Researcher: The binder covers a mostly helical surface of the DNA repair protein RecO, along with neighbouring strands and loops.

The target sequence is MIQSVQAIILRAADAGDFAQKLTVYSRELGKFKANVAGVKKMASKLRSLAQPFAESRLQIYLHGTVRAGVNDPGKLIGGEPLAVRPRLRSTLDRMVQAQVFCETLDTLTKTFYPNEAEYDLLAGTLQSLEETEFPLLVRLRSTLILLKILGYGLRHHPVWKAMPASDRNLLLRLGSWPAEEAVFSSDEAETLSHITQSYLALFLPMPLKSEMFMRKVAAA

The starting 66-residue minibinder is SSRAKKIAKKIDKKIEKEGPDNFSEAIKVIKEVLADNLFFSSEELLYIVDRALQKVKEYRERKKRR

Predicted structure:
């Protein structure tokens, strides 16, 4: 069965010399896996649609048991681009933040469980990362919003009352950002990053690989 | 993946050529090569960076012995 979905590529992995394995988040079907066939004459259009963080109207062949809960990977057949977001793939800082957010979303969400708020956050976050001069702050704010959508809002967790008042104030300022441009020093951004990632870690089975990479290439 | 291994070898060659003095300089070399090749998964990027940093350690150990 061929499905037409509005979707974002969360991740693309090499599955052989000519094949790719995609993790896709769609508005209509939620998150699922899809393969891009590895043949020499595969159209460059399919490779373009399979780029991470790109948003497209995709045509996906799914086995006819999607409603019966079968988790076989789909096959990317074609589609039309909606947002290419080229700066996310040509600027290391933006790419890293997009990867961290996409890995976070992938780790915390269920397959074939659509959620419009998650989709809108994902699309809005990637577009903001494409446009912003402060990709770290965008990603940190979006991470806290995602956790709130998932039912893990930081302000309802015991850690909120246990943290210093100065940390709570930083988090409140982040929530109202970017209404007050350039309000954070580099020390404040680092503190926000530490707070946010420490809280997120409570819900992760293991450290994110994209975050590990980010830390290794930070500040030279 | 063979794509990640190819980029790792390119980084190895650039490290040997430029002879970075410390890890901060080595990270700059790694970033320069990655800036032209940003199509890797987070697993591939971690492999590339870890391999490159290990090569920098080996390079510096050789220089200490001489």
């Amino acid at each position: 069965m061929i499905q037409s979905v509005q979707a974002i590529i969360l991740r693309a992995a090499d599955a052989g010399d000519f094949a790719q394995k995609l993790t896709v988040y769609s508005r209509e079907l939620g998150k699922f896996k899809a393969n891009v066939a590895g043949v020499k004459k595969m159209a460059s259009k399919l490779r373009s649609l399979a780029q991470p963080f790109a948003e497209s109207r995709l045509q996906i062949y799914l086995h006819g048991t999607v409603r019966a809960g079968v988790n076989d990977p789909g096959k990317l057949i074609g589609g039309e681009p909606l947002a290419v977001r080229p700066r996310l793939r040509s600027t290391l800082d933006r790419m890293v933040q997009a990867q961290v957010f996409c890995e976070t979303l992938d780790t915390l969400t269920k397959t074939f469980y659509p959620n419009e708020a998650e989709y809108d956050l994902l699309a809005g976050t990637l577009q903001s990362l494409e446009e912003t001069e402060f990709p770290l702050l965008v990603r940190l704010r979006s991470t806290l919003i995602l956790l709130k959508i998932l039912g893990y809002g930081l302000r309802h967790h015991p850690v909120w009352k246990a943290m210093p008042a100065s940390d709570r104030n930083l988090l409140l300022r982040l929530g109202s950002w970017p209404a007050e441009e350039a309000v954070f020093s580099s020390d404040e951004a680092e503190t926000l990053s530490h707070i946010t990632q420490s809280y997120l870690a409570l819900f992760l089975p293991m450290p994110l690989k994209s975050e590990m990479f980010m830390r290794k290439v930070a500040a030279a | 993946s063979s794509r990640a291994k190819k980029i790792a070898k390119k980084i190895d060659k650039k490290i040997e050529k430029e002879g970075p003095d410390n890890f901060s300089e080595a990270i700059k070399v790694i970033k320069e090569v990655l800036a032209d090749n940003l199509f890797f998964s987070s697993e591939e990027l971690l492999y590339i960076v870890d391999r490159a940093l290990q090569k920098v350690k080996e390079y510096r150990e050789r220089k200490k012995r001489r």

What does that surface offer?

Modeller: Hydrophobic target residues such as Leu92, Met95 and Phe213 lie among charged ones, including Arg11, Lys209 and Lys216. All structures and outcomes here are computed, and only experiments could confirm them.

Researcher: The first design changes binder serine 2 to glutamine, lysine 31 to tyrosine and aspartate 50 to tyrosine. What do the originals touch?

Modeller: Ser2 grazes target Asp14, Lys31 contacts target Leu92 and hydrogen-bonds to the Val217 backbone, and Asp50 forms a salt bridge with target Lys216. Predicted affinity is much lower, with no reliable placement. Losing the charge pair may contribute, but no change is isolated.

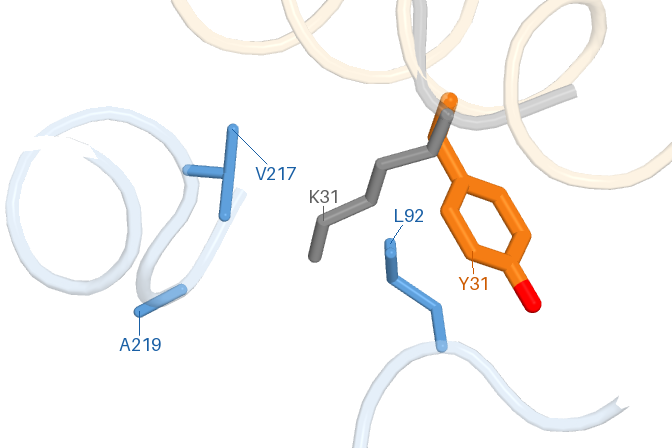
Lysine 31 to tyrosine, overlaid on the earlier pose, with the old side chain gray, the new orange, and target Leu92, Val217 and Ala219 blue. Only one of the repeated predictions is pictured each time, with dashes for its possible hydrogen bonds; only those that persist from model to model count as bonds in the text.

Researcher: What about phenylalanine 40 to glycine, in the binder's loop?

Modeller: Phe40 hydrogen-bonds through its backbone to target Gln99. The design underperforms badly in silico, and its pose is uncertain. Glycine may loosen the loop in this setting.

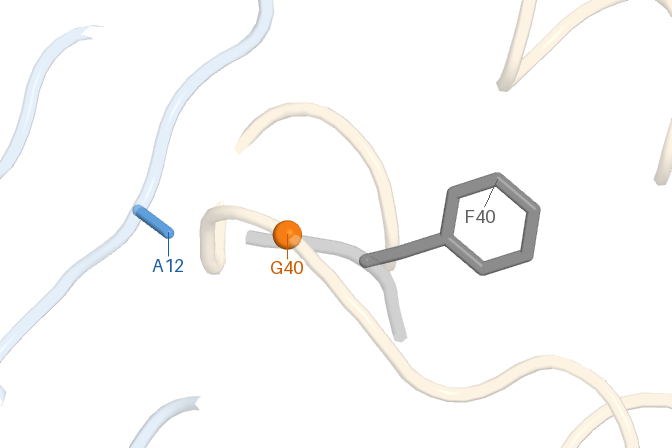
Phenylalanine 40 to glycine, with target Ala12.

Researcher: And serine 42 to glutamine, in binder helix 3?

Modeller: Ser42 rests against target Lys209 and Ser210. The predicted effect is strongly negative, leaving no dependable pose. There may be too little room for a longer side chain.

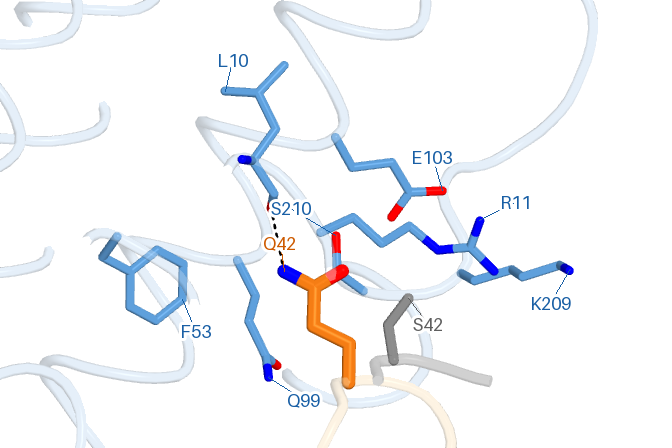
Serine 42 to glutamine, with target Gln99, Glu103, Lys209 and Ser210.

Researcher: How does leucine 46 to tyrosine fare?

Modeller: Leu46, also in helix 3, nestles among target Lys209, Met212, Phe213 and Lys216. The design is predicted to bind far worse and cannot be placed reliably. A rigid ring with a hydroxyl probably fits that hydrophobic space poorly.

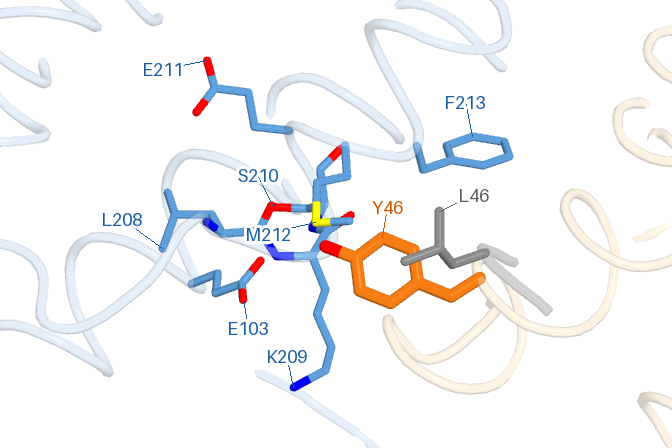
Leucine 46 to tyrosine, overlaid on the earlier pose, with target Lys209, Met212 and Phe213.

Researcher: Suppose phenylalanine 39 to tyrosine accompanies aspartate 50 to asparagine.

Modeller: The binder's loop residue Phe39 leans on target Arg89, while Asp50 pairs with target Lys216. Predicted affinity is far lower, and the binding arrangement is unresolved. Asparagine lacks the charge for a salt bridge, though either change could be responsible.

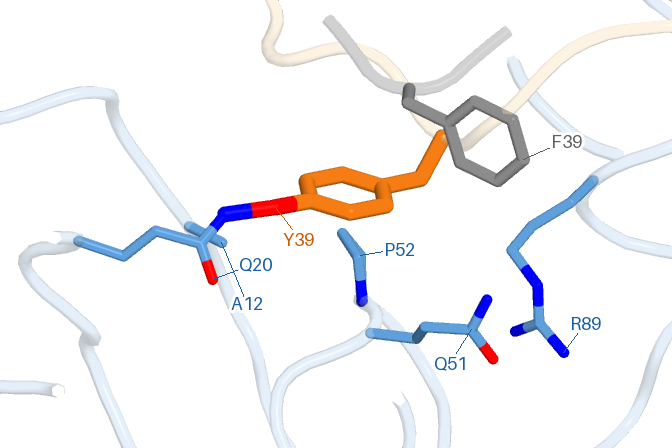
Phenylalanine 39 to tyrosine, with target Gln51, Pro52 and Arg89.

Researcher: What about serine 42 to glutamate?

Modeller: This again replaces the serine beside target Lys209 and Ser210. It underperforms severely in silico, without a trustworthy pose. Glutamate could in principle pair with the lysine, but its length may crowd the site, as glutamine's may.

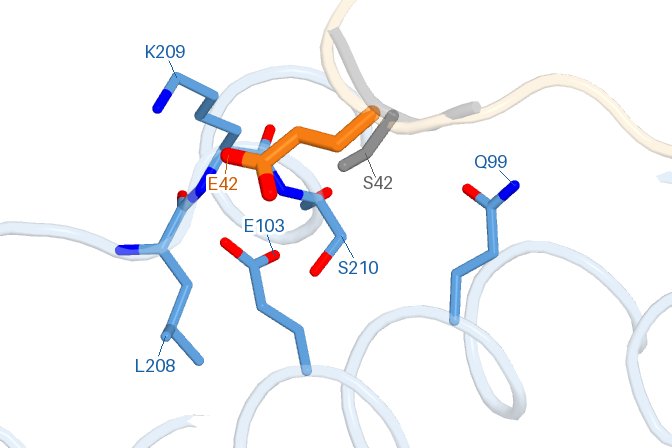
Serine 42 to glutamate, overlaid on the earlier pose, with target Glu103, Lys209 and Ser210.

Researcher: And phenylalanine 39 to tyrosine alone?

Modeller: Phe39 starts against target Arg89. Predicted affinity is about unchanged, so the starting design remains the running best. Tyr39 instead meets target Ala12, Pro52, Phe53, Met95 and Gln99. That tolerance suggests asparagine 50 caused the earlier pair's loss.

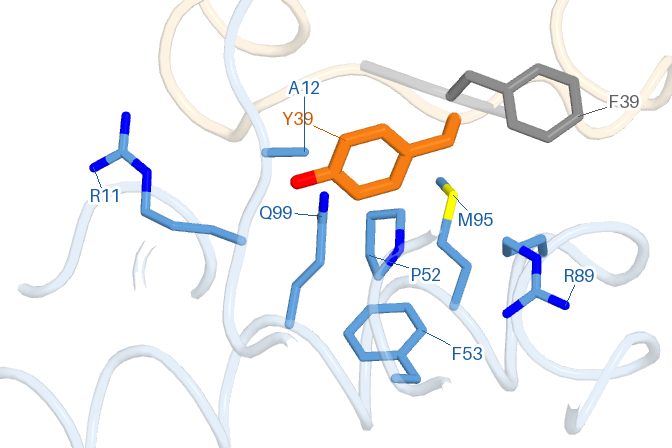
Phenylalanine 39 to tyrosine, with target Ala12, Pro52, Phe53, Arg89, Met95 and Gln99.

Researcher: Next come isoleucine 27 to valine, lysine 31 to alanine and leucine 38 to phenylalanine.

Modeller: In binder helix 2, Ile27 touches target Val217 and Ala220, and Lys31 touches target Leu92 and Val217. Leu38, in the loop, lies along target Arg89 through Leu92. The predicted effect is sharply negative, with no settled pose. Shortened side chains could leave gaps, or the ring could crowd the loop.

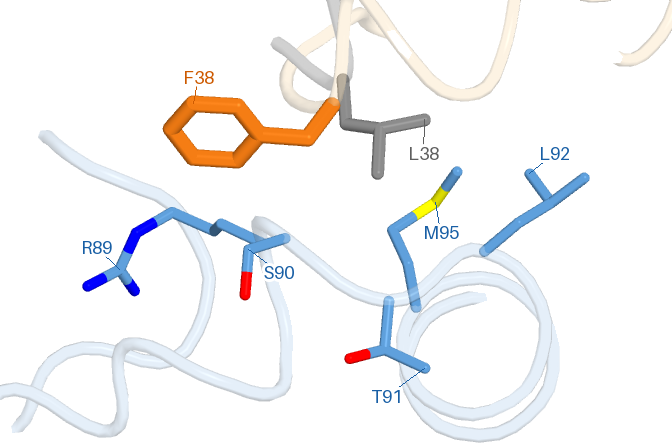
Leucine 38 to phenylalanine, overlaid on the earlier pose, with target Arg89 through Leu92 and Met95.

Researcher: What of serine 24 to glutamine, lysine 31 to arginine and serine 42 to tyrosine?

Modeller: Ser24 skims target Ala220, Lys31 reaches target Leu92 and Val217, and Ser42 adjoins target Lys209 and Ser210. The design is predicted to bind much worse, its placement unclear. Bulk at 42 is a plausible cause, but remains confounded with the other changes.

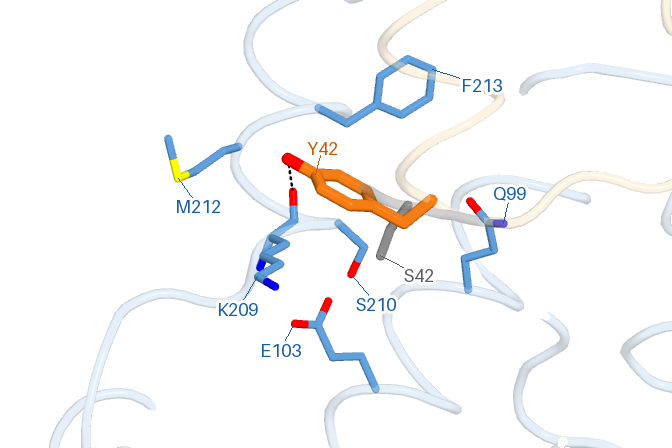
Serine 42 to tyrosine, with target Lys209, Ser210, Met212 and Phe213.

Researcher: And serine 42 to glycine?

Modeller: That removes the side chain meeting target Lys209 and Ser210. Predicted affinity is lower, though less drastically than with glutamine or glutamate, and the pose is doubtful. Glycine cannot crowd the site, but may sacrifice contact or helix stability here.

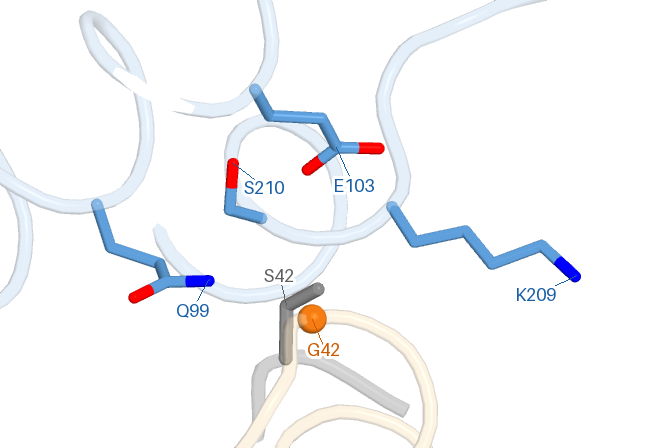
Serine 42 to glycine, with target Gln99, Glu103, Lys209 and Ser210.

Researcher: How about leucine 38 to phenylalanine with valine 49 to histidine?

Modeller: Leu38 follows target Arg89 through Leu92, and Val49 in binder helix 3 contacts target Phe213 and Lys216. The pair underperforms heavily in silico and yields no credible pose. Histidine may be too polar there, although phenylalanine 38 is equally suspect.

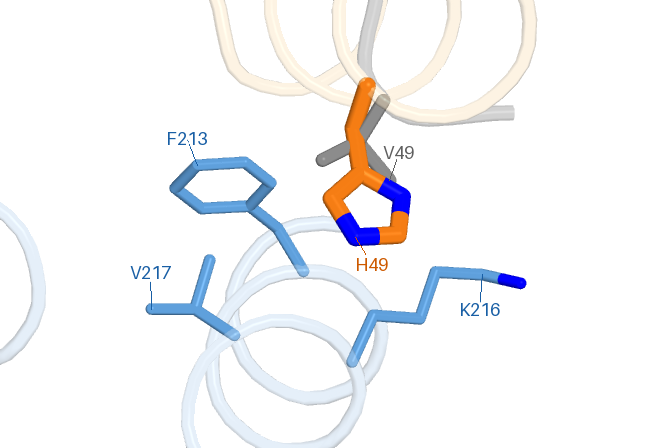
Valine 49 to histidine, with target Phe213, Lys216 and Val217.

Researcher: What does leucine 45 to lysine do?

Modeller: Leu45, in helix 3, sits against target Met95 and Phe213. The design is predicted to bind far worse, with no clear docking position. Burying a charge between hydrophobic residues is probably costly.

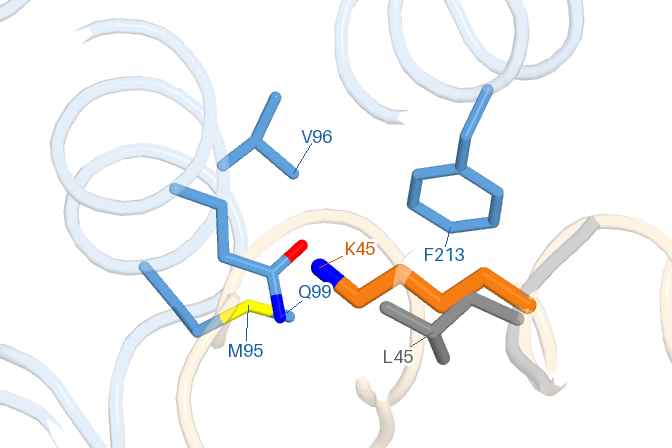
Leucine 45 to lysine, overlaid on the earlier pose, with target Met95, Val96, Gln99 and Phe213.

Researcher: And valine 49 to tryptophan?

Modeller: Val49 touches target Phe213 and Lys216. The design outperforms the start in silico and becomes the running best. Trp49 keeps those partners and reaches target Val217 and Ala220, so its broad ring probably covers the hydrophobic patch more fully. Binder Ile27 and Lys31 give up packing against Val217, while Ser42 gains a hydrogen bond to target Gln99.

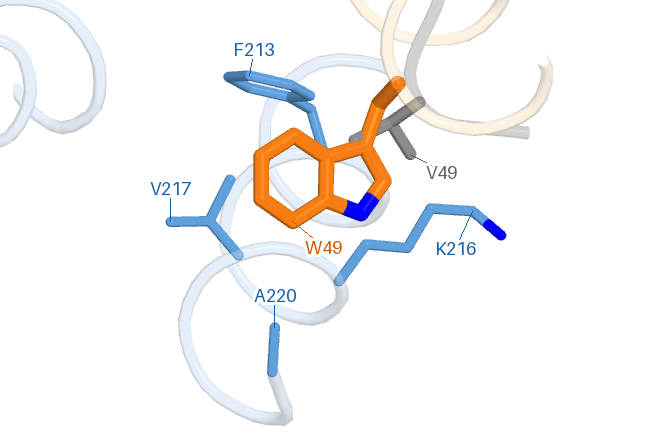
Valine 49 to tryptophan, with target Phe213, Lys216, Val217 and Ala220.

Researcher: On that background, what about alanine 35 to isoleucine?

Modeller: Ala35, in binder helix 2, only brushes target Arg89 and Ser90. The predicted effect is roughly neutral, so the change is not kept. Ile35 adds a glancing contact with target Leu92, but binder Leu38 loses target Ser90 and Thr91, perhaps offsetting any gain.

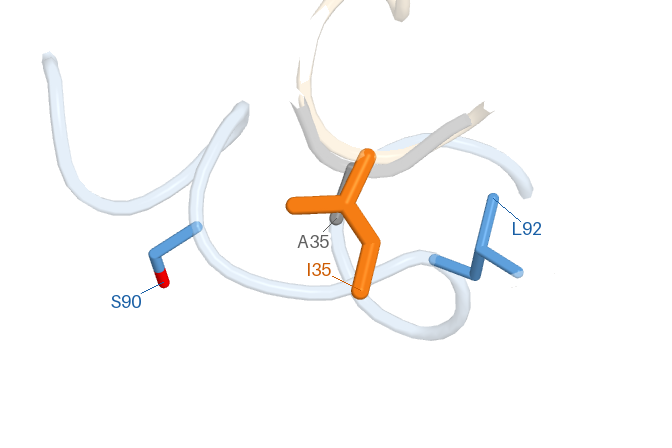
Alanine 35 to isoleucine, with target Ser90 and Leu92.

Researcher: What if glycine 19 to glutamine, alanine 35 to isoleucine and phenylalanine 40 to glycine come together?

Modeller: Gly19, in a binder loop, has no steady partner. Ala35 brushes target Arg89 and Ser90, and Phe40's backbone bonds to target Gln99. Predicted affinity is higher, and all three enter the running best. Ile35 now sits firmly against target Thr91 and Leu92, Gly40 grazes the target around Ala12, and Gln19 stays uninvolved. Binder Arg3 gains hydrogen bonds to target Asp14 and Gln20. A more flexible loop may let isoleucine settle, though no single change can take the credit.

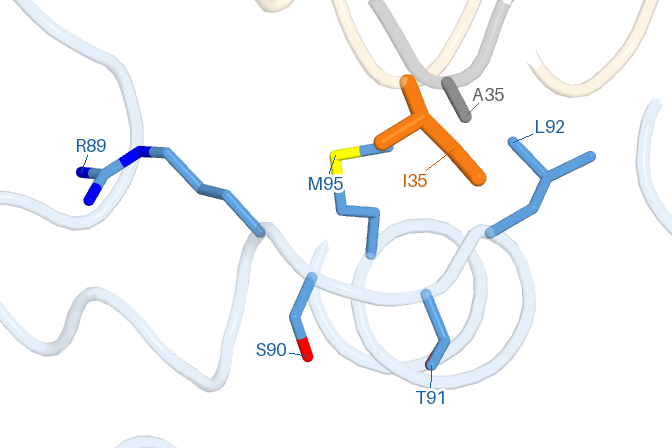
Alanine 35 to isoleucine, with target Arg89 through Leu92 and Met95.

Researcher: Now take lysine 31 to alanine with serine 42 to glycine.

Modeller: Lys31 contacts target Leu92, and Ser42 target Lys209 and Ser210. The pair is predicted to bind much worse than the running best. Ala31 still touches Leu92, while Gly42 makes only faint contact. Binder Ser1 and Arg3 lose hydrogen bonds to target Asp14 and Gln20, and binder Glu43 loses its salt bridge to Lys209. The binder may shift, but the local contacts do not explain why.

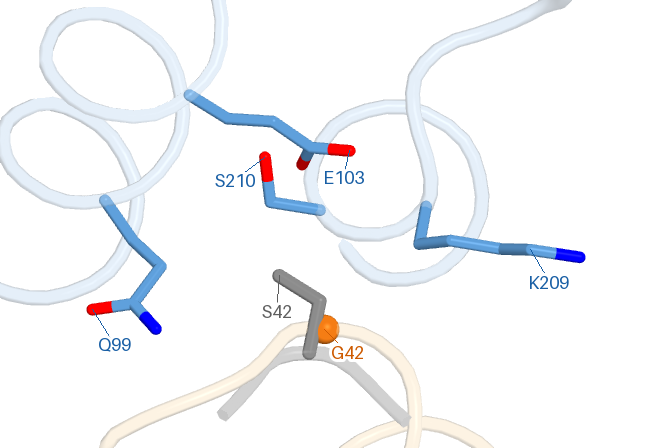
Serine 42 to glycine, with target Gln99, Glu103, Lys209 and Ser210.

Researcher: And phenylalanine 39 to tyrosine with glutamate 43 to tryptophan?

Modeller: Phe39 now skims target Gln51, Pro52 and Gln99, while Glu43 in binder helix 3 forms salt bridges with target Arg11 and Lys209. The predicted effect is strongly negative. Tyr39 meets Gln51, and Trp43 lies against Lys209 without either bridge. The lost charge is the likelier cause, since tyrosine 39 is tolerated in the starting design.

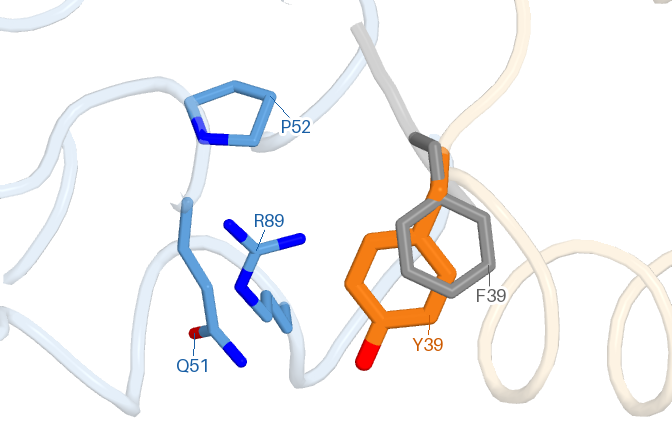
Phenylalanine 39 to tyrosine, with target Gln51, Pro52 and Arg89.

Researcher: What about leucine 38 to proline with serine 42 to glycine?

Modeller: Leu38 now touches target Met95, and Ser42 still adjoins target Lys209 and Ser210. This design outperforms the running best in silico, and both changes are kept. Pro38 and Gly42 touch the target only lightly, and Glu43 loses its Lys209 bridge, but binder Phe39 settles against target Met95 and Gln99. Proline may reshape the loop so that glycine becomes acceptable, though it is never tried alone.

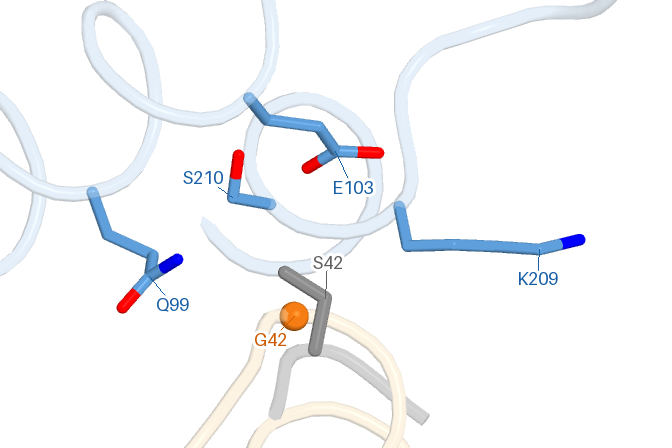
Serine 42 to glycine, with target Gln99, Glu103, Lys209 and Ser210.

Researcher: Which design is best overall?

Modeller: That last one, carrying Gln19, Ile35, Pro38, Gly40, Gly42 and Trp49. It is predicted to bind far better than the start, with a confidently modelled interface.

Its sequence is SSRAKKIAKKIDKKIEKEQPDNFSEAIKVIKEVLIDNPFGSGEELLYIWDRALQKVKEYRERKKRR

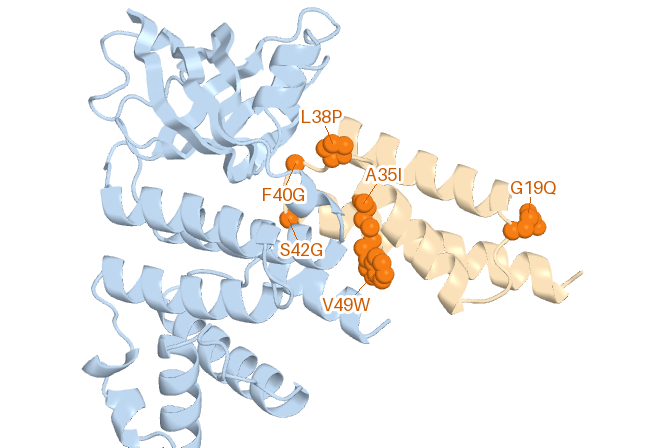
The final complex, with the target pale blue, the binder pale orange and changed side chains as orange spheres.

Researcher: What does this target want from a binder?

Modeller: The predictions favor a hydrophobic core, with binder Leu45, Leu46 and Trp49 around target Phe213, and Leu34, Ile35 and Phe39 covering target Leu92 and Met95. They favor acidic residues at 43 and 50, facing target Arg11 and Lys216. Binder residues 1 to 3 add hydrogen bonds around target Asp14, and Gly40 bonds backbone to backbone with target Ala12.

The predictions disfavor lysine at 45, tyrosine at 46 and long side chains at 42. Every design replacing Lys31 also underperforms in silico, though always with other changes. Glycine at 40 or 42 is disfavored alone in the starting design and favored only in particular combinations, so these positions are best judged together with their neighbours.